# Swapping residues in a minibinder for a Rieske domain protein

The target is a bacterial Rieske domain-containing protein.

Target sequence: MSDVERKIKKIKVAHVEDVQENQAIGIEVEGISFLIVKKDGKIYVFEDRCSHQEMPISENYDLEGGKLICMWHGAEFELETGKNLSMPAPAPIKKFETEINNGEIFVIIE

Starting binder: SAKRKIIERLKEAFLDASINMSELMNDPEIKRAYEELGIKNFEDMKPVAEEAYEELMEEIKGDPEKREKARLVFEQRLRFLKRFFRQEAEKANQ

Structure prediction before any mutation:
Amino acid sequence: MSDVERKIKKIKVAHVEDVQENQAIGIEVEGISFLIVKKDGKIYVFEDRCSHQEMPISENYDLEGGKLICMWHGAEFELETGKNLSMPAPAPIKKFETEINNGEIFVIIE
Amino acid sequence: SAKRKIIERLKEAFLDASINMSELMNDPEIKRAYEELGIKNFEDMKPVAEEAYEELMEEIKGDPEKREKARLVFEQRLRFLKRFFRQEAEKANQ
Repeated sequence: MSDVERKIKKIKVAHVEDVQENQAIGIEVEGISFLIVKKDGKIYVFEDRCSHQEMPISENYDLEGGKLICMWHGAEFELETGKNLSMPAPAPIKKFETEINNGEIFVIIE
Repeated sequence: SAKRKIIERLKEAFLDASINMSELMNDPEIKRAYEELGIKNFEDMKPVAEEAYEELMEEIKGDPEKREKARLVFEQRLRFLKRFFRQEAEKANQ
């Protein structure tokens, strides 16, 4: 029987210093568009794609309280979870688990 | 009129959540219209949006389900407009 080795793929997406407080950036790594948000000193990483019509959130957004707002159609999402809070978003935005190591932000892909 | 143009576009946006509000508000014809009316912030736009909403609600007064959906969209559109004008003011200060 072959050894079963669990592989957790980690993708480096940015340094914590690349993202300013209360701002977001978009970055494409390995064909995936990531949205990286820094709010209250905490890093959140989502797919940079609004669940409504897949518009890139990084290009037109707002951060207010604990909400991430896609400013294309006004869809509102909970920052902690990506959960959709308002129409027209039909679903949460995809949130990635992250790991920060020596200031580098890694996204965990399974 | 300038006001009428805005009202008709907003009524459409209150009925259809798929309307791209960013494109609507950045449409040159709409921008010219609200600037012509002296609308500079959300407090100026809010009465116009409310007028559009009341007009729409009268037009759909026989459809309670449609009225409730329009109300929810309207509330989201007001939050959008407030954020939009705040961001526009921030850009002007840069």

Every complex described here is a model, and every binding outcome a prediction rather than a measurement.

## Tyrosine in place of Leu81

The first mutant puts tyrosine in place of Leu81, which sits in the binder's fifth helix without any stable target contact. Against the target, it shows essentially no change in predicted affinity. Tyrosine also finds no steady partner, which probably explains the tie. The starting design remains the incumbent, the best so far.

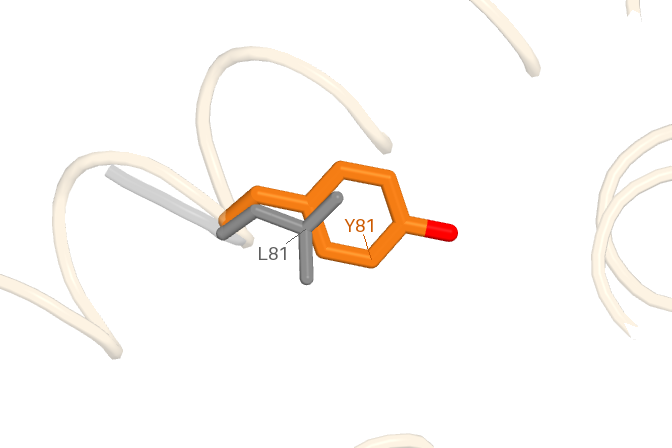
Tyrosine (orange) in place of Leu81 (gray), with no target residue (blue in other close-ups) near enough to draw. Throughout, dashed lines are the polar contacts of just the one model drawn; the text follows the consensus of the predictions, so the two can differ.

## Swaps at Ala17, Arg77, Phe84 and Gln87

This mutant has threonine in place of loop residue Ala17 and, in helix 5, tryptophan in place of Arg77, isoleucine in place of Phe84 and leucine in place of Gln87. Ala17 and Phe84 only graze the target, while Arg77 and Gln87 hydrogen-bond to its backbone at His73 and Tyr61, respectively.

The predicted consequence is weakened binding. Leu87 rests against target Asp62 and Met71, but both backbone bonds disappear. The new packing may not repay their loss, though no swap is isolated.

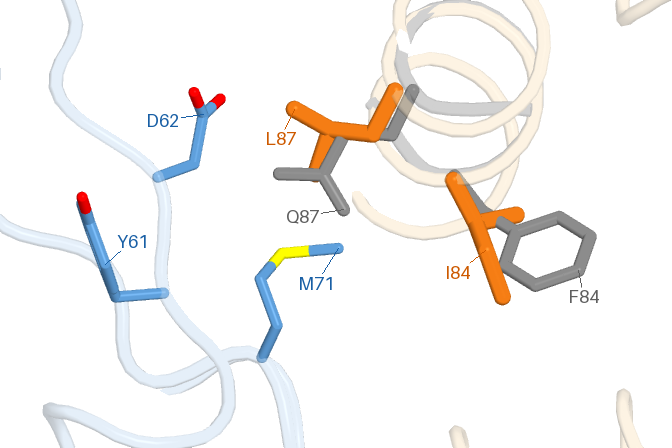
Leucine in place of Gln87 and isoleucine in place of Phe84, near target Tyr61, Asp62 and Met71.

## Leucine in place of Phe80

Next comes leucine in place of Phe80, whose ring extends from helix 5 to lie against target Met71 and Gly74. Computed affinity falls far below the incumbent's, and the mutant cannot be placed reliably. Glycine leaves the target's backbone exposed, and a flat ring plausibly covers it better than branched leucine can.

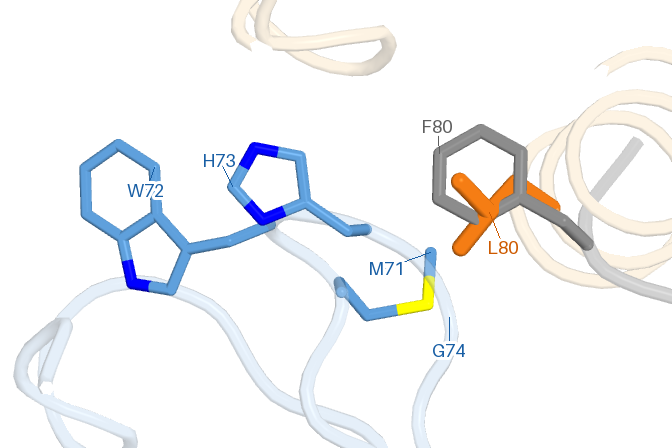
Leucine in place of Phe80, beside target Met71 through Gly74.

## Swaps at Ala17, Ser18, Ser22 and Arg86

Here we have isoleucine in place of both Ala17 and Ser18, phenylalanine in place of Ser22 and asparagine in place of Arg86. The first two brush the target from a loop. Ser22, in helix 2, hydrogen-bonds to target Asn60 and Trp72, and Arg86, in helix 5, forms a salt bridge with target Asp62.

Following these swaps, the binder is expected to hold less tightly. Ile17 and Phe22 add packing, but target Asp62 loses its bridges to both binder Arg86 and Arg83, which may outweigh those additions.

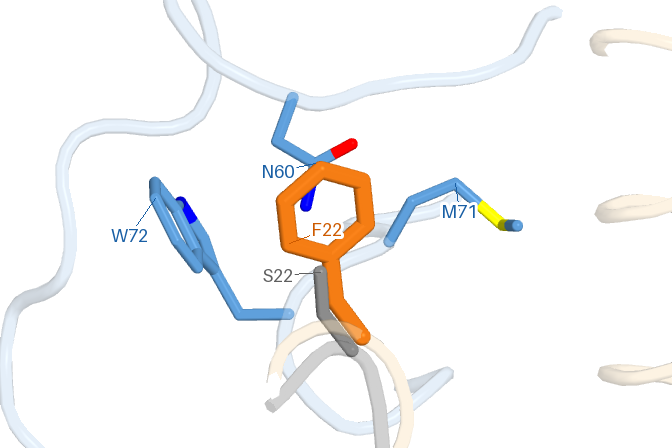
Phenylalanine in place of Ser22, near target Asn60, Met71 and Trp72.

## Swaps at Ala17, Asn20, Gln76 and Arg79

Consider tryptophan in place of Ala17, tyrosine in place of Asn20, histidine in place of Gln76 and phenylalanine in place of Arg79. The binder's loop residue Asn20 leans on target His73. In helix 5, Gln76 hydrogen-bonds to the target backbone at His73, Gly74 and Met87, and Arg79 pairs with target Glu76.

My read of the prediction: probably a large loss in affinity. No dependable complex emerges. Lost polar anchors and a crowded loop are both possible causes.

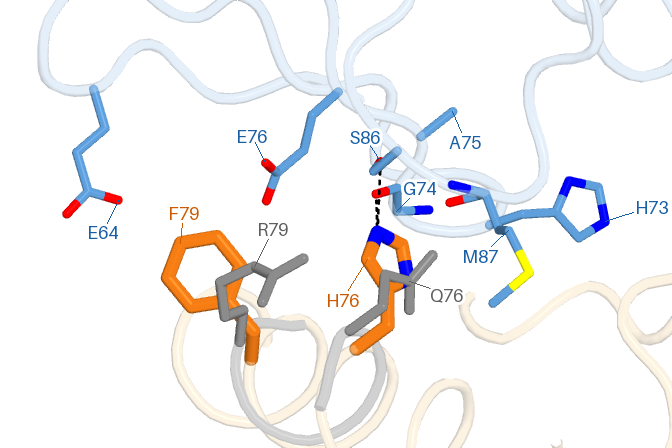
Histidine in place of Gln76 and phenylalanine in place of Arg79, near target Gly74, Glu76 and Met87.

## Swaps at Met21, Asn41, Gln87 and Glu90

This mutant carries arginine in place of each of Met21, Gln87 and Glu90, plus threonine in place of Asn41. Met21, in helix 2, bonds backbone to backbone with target Trp72, and Gln87 reaches target Tyr61. The binder's Asn41 (loop) and Glu90 (helix 5) lack lasting contacts.

The change badly hurts predicted binding. The binder's position becomes uncertain, so contacts cannot tell us why.

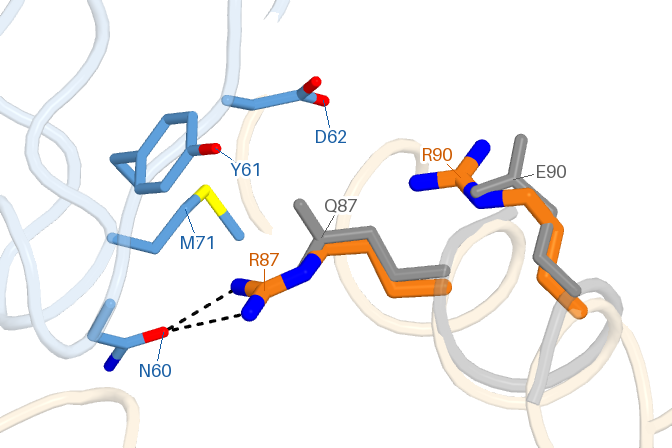
Arginine in place of Gln87 and Glu90, near target Asn60, Tyr61 and Asp62.

## Swaps at Ala17, Met21, Arg79 and Gln87

Now take valine in place of Ala17, alanine in place of Met21, glutamine in place of Arg79 and serine in place of Gln87. Ala17 skims the target; the others engage its Trp72, Glu76 and Tyr61, respectively.

Modelled against the target, this mutant suffers a large loss in affinity. Its docking is unresolved, but glutamine cannot form a salt bridge, and serine may be too short to reach target Tyr61.

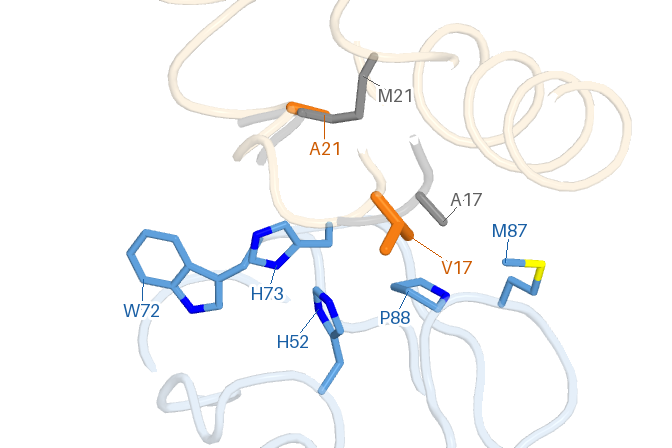
Valine in place of Ala17 and alanine in place of Met21, near target Trp72, His73 and Pro88.

## Aspartate in place of Ser18

A single loop swap puts aspartate in place of Ser18, which lightly touches target His52, Gln53 and His73. The computed consequence is strengthened binding. Asp18 hydrogen-bonds to target His52, probably because a carboxylate reaches farther and accepts hydrogen bonds more strongly than a hydroxyl. This mutant becomes the incumbent.

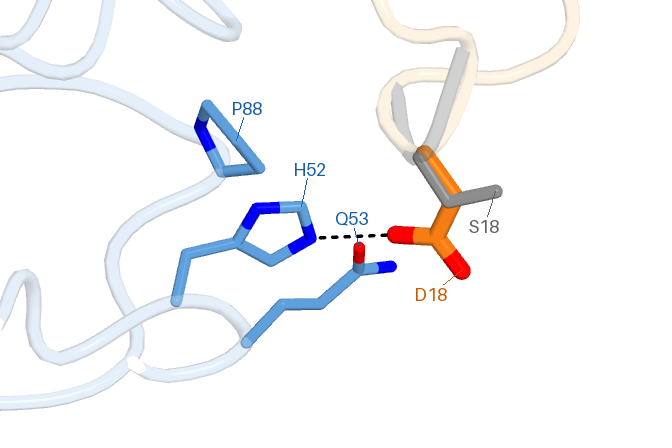
Aspartate in place of Ser18, beside target His52, Gln53 and Pro88.

## Swaps at Ala17, Arg79, Arg83 and Arg86

The incumbent receives serine in place of Ala17, phenylalanine in place of Arg79, tyrosine in place of Arg83 and methionine in place of Arg86. Together, these helix 5 arginines pair with target Asp62, Glu64 and Glu76, and Arg83 also lies against target Ile69 and Met71.

Predicted affinity drops steeply relative to the incumbent, and no convincing arrangement is found. Removing the positive charges that face an acidic patch is the likeliest reason.

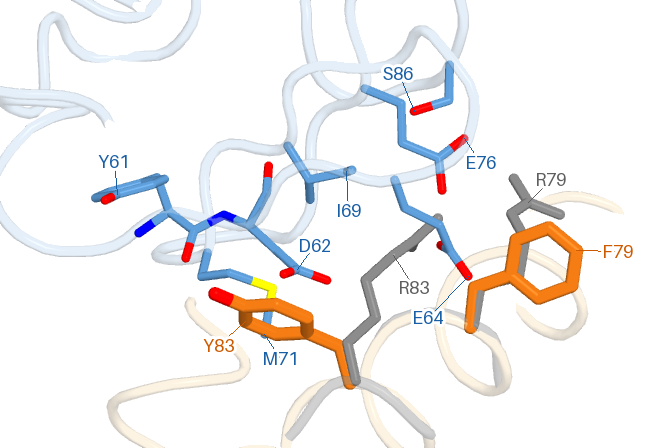
Tyrosine in place of Arg83 and phenylalanine in place of Arg79, overlaid on the earlier pose near target Asp62, Glu64 and Glu76.

## Serine in place of Arg4

In helix 1, serine goes in place of Arg4, which has no regular target partner. After this swap, the binder is expected to bind about as tightly as the incumbent. Ser4 likewise makes no steady contact, presumably why little changes, and the swap is not kept.

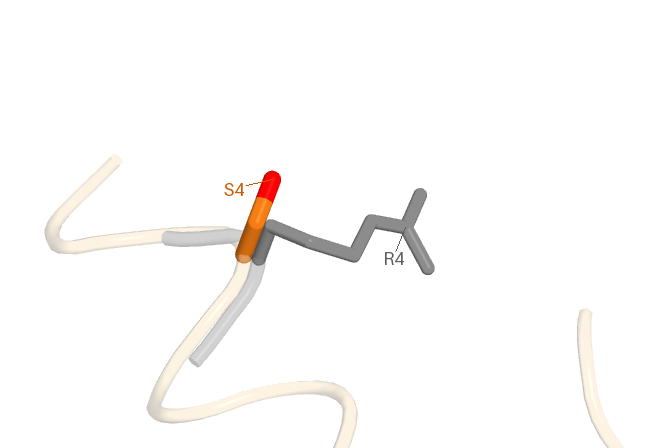
Serine in place of Arg4, with no target residue close enough to show.

## Swaps at Leu72, Arg79, Phe80 and Arg86

Helix 5 takes lysine in place of Leu72, glutamate in place of Arg79, serine in place of Phe80 and methionine in place of Arg86. Leu72 touches target Met87, Phe80 covers target Met71 and Gly74, and the arginines pair with target Glu76 and Asp62.

I read the model as showing a probable, severe loss in affinity. It offers no trustworthy complex, but losing the ring and setting glutamate opposite target Glu76 could both contribute.

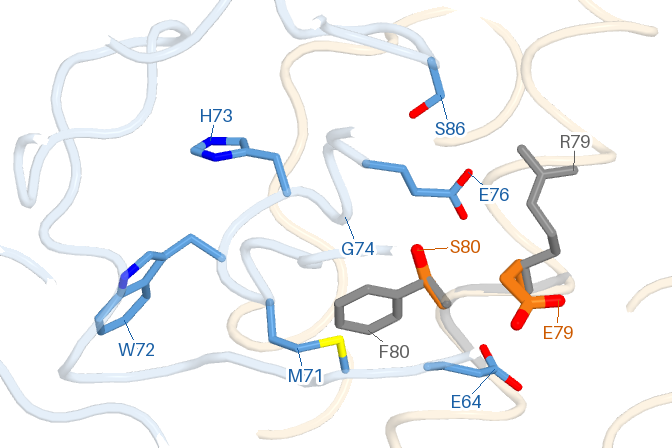
Serine in place of Phe80 and glutamate in place of Arg79, overlaid on the earlier pose near target Met71, Gly74 and Glu76.

## Aspartate in place of Asn20

This mutant has aspartate in place of Asn20, the loop residue resting on target His73. The swap greatly hurts predicted binding. Asp20 only grazes target Trp72 and His73. Since the two side chains are similar in shape, charge is the suspect: a carboxylate may be costly to shield from water here, or may repel the binder's own Asp18.

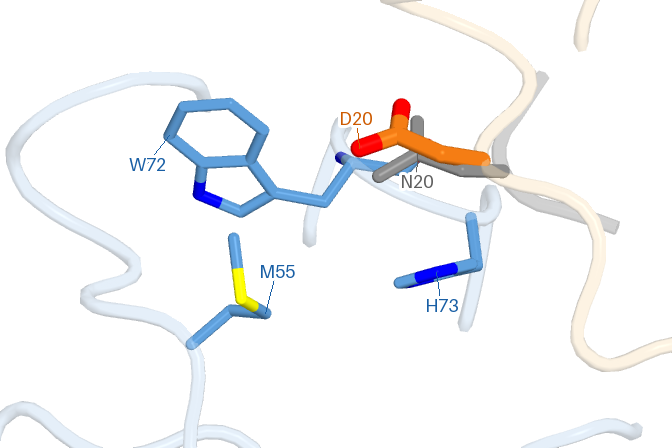
Aspartate in place of Asn20, near target Met55, Trp72 and His73.

## Swaps at Asn20, Lys69, Leu81 and Phe84

Here glycine stands in place of Asn20, while helix 5 has glutamate in place of Lys69, tyrosine in place of Leu81 and tryptophan in place of Phe84. Asn20 meets target His73, Phe84 brushes target Met71, and the other two make no consistent contact.

Computed affinity rises above the incumbent's, and all four swaps carry forward. The new residues touch the target lightly at most, but others shift: binder Ala17 settles against target Pro88, binder Asp18 bonds to target Gln53, and binder Phe80 reaches target His73. Meanwhile, helix 2 loses its hydrogen bonds to target Asn60 and Trp72. Flexible glycine may let the loop resettle, but no single swap can be credited; Tyr81 alone appears neutral in the starting design.

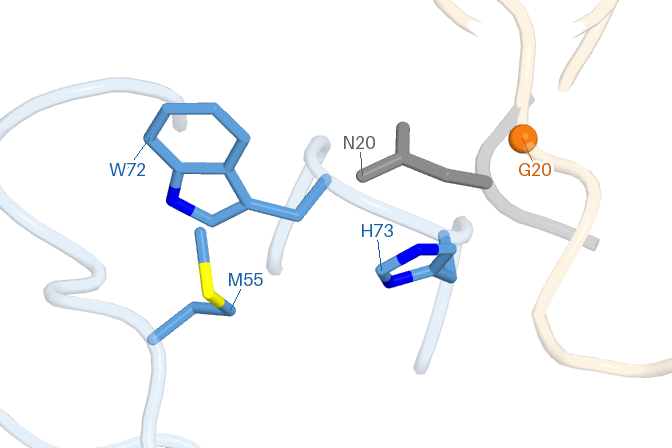
Glycine in place of Asn20, near target Met55, Trp72 and His73.

## Swaps at Ile19, Gln76, Phe80 and Trp84

Next are aspartate in place of Ile19, asparagine in place of Gln76, arginine in place of Phe80 and isoleucine in place of Trp84. The loop's Ile19 and helix 5's Trp84 make glancing contacts, whereas Gln76 and Phe80 both engage target His73 and Gly74.

Against the target, the mutant shows a large predicted loss in affinity. Its placement is unclear, though disturbing Gln76 and Phe80 together is a plausible cause.

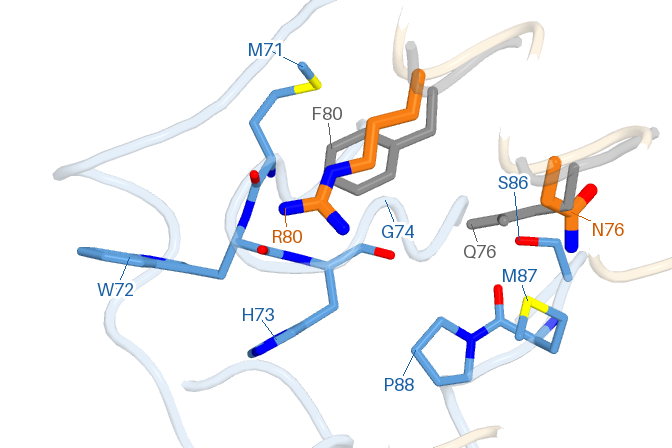
Asparagine in place of Gln76 and arginine in place of Phe80, overlaid on the earlier pose near target Met71, His73 and Gly74.

## Threonine in place of Gln76

This swap puts threonine in place of Gln76, which bonds to the target backbone at His73, Gly74 and Met87. The modelled result is weaker binding. Thr76 still touches target Met87, but those hydrogen bonds vanish, as does binder Arg77's bond to target His73. Threonine probably lacks the reach of glutamine's amide.

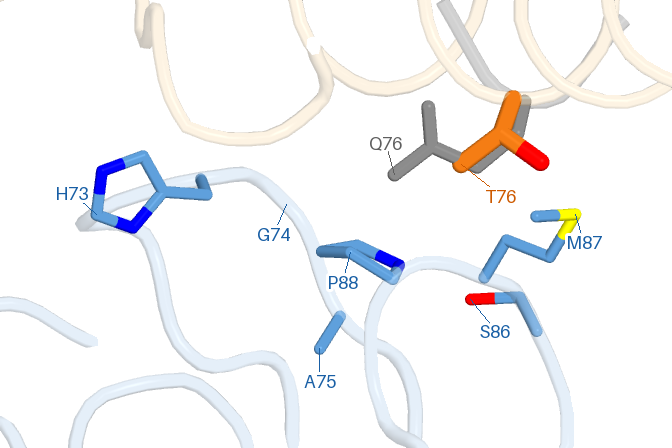
Threonine in place of Gln76, near target His73, Gly74 and Met87.

## Tryptophan in place of Phe80

Now consider tryptophan in place of Phe80, which nestles against target Met71, His73 and Gly74. With this swap, the binder is predicted to bind far less tightly. Trp80 keeps contact with target Met71 and bonds to its backbone, but no longer covers target His73 or Gly74. Although helix 2 regains some hydrogen bonds, the larger ring apparently fits poorly. Since leucine also fares badly, shape seems to matter more than hydrophobicity alone.

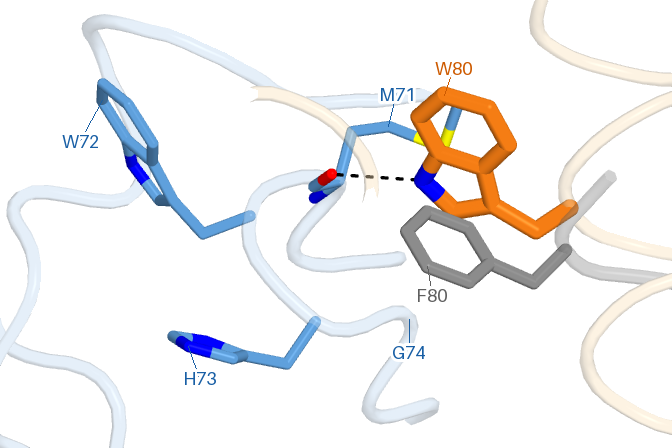
Tryptophan in place of Phe80, beside target Met71 through Gly74.

## What this target wants from a binder

The best design carries Asp18, Gly20, Glu69, Tyr81 and Trp84, and is predicted to bind far better than the start.

Final binder: SAKRKIIERLKEAFLDADIGMSELMNDPEIKRAYEELGIKNFEDMKPVAEEAYEELMEEIKGDPEKREEARLVFEQRLRFYKRWFRQEAEKANQ

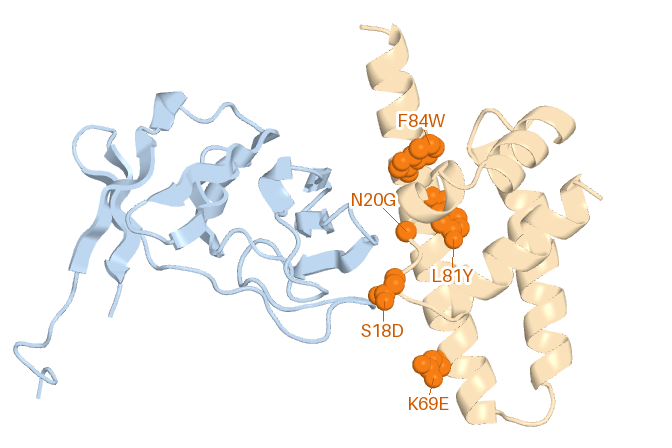
The final complex, with the target pale blue, the binder pale orange and side chains changed from the start as orange spheres.

The predictions favor an interface built on the binder's helix 5, with phenylalanine at 80 covering target Met71, His73 and Gly74, and glutamine at 76 bonding to the target backbone. Evidence from combined swaps also favors arginines at binder positions 79, 83 and 86, facing the target's acidic patch, and Arg77 and Gln87 as further partners for its backbone.

In the binder's loop, the models favor aspartate at 18, beside target His52 and Gln53, and glycine at 20 together with its accompanying swaps. They disfavor aspartate at 20, leucine or tryptophan at 80, a shorter side chain at 76, and trading salt bridges for hydrophobic bulk.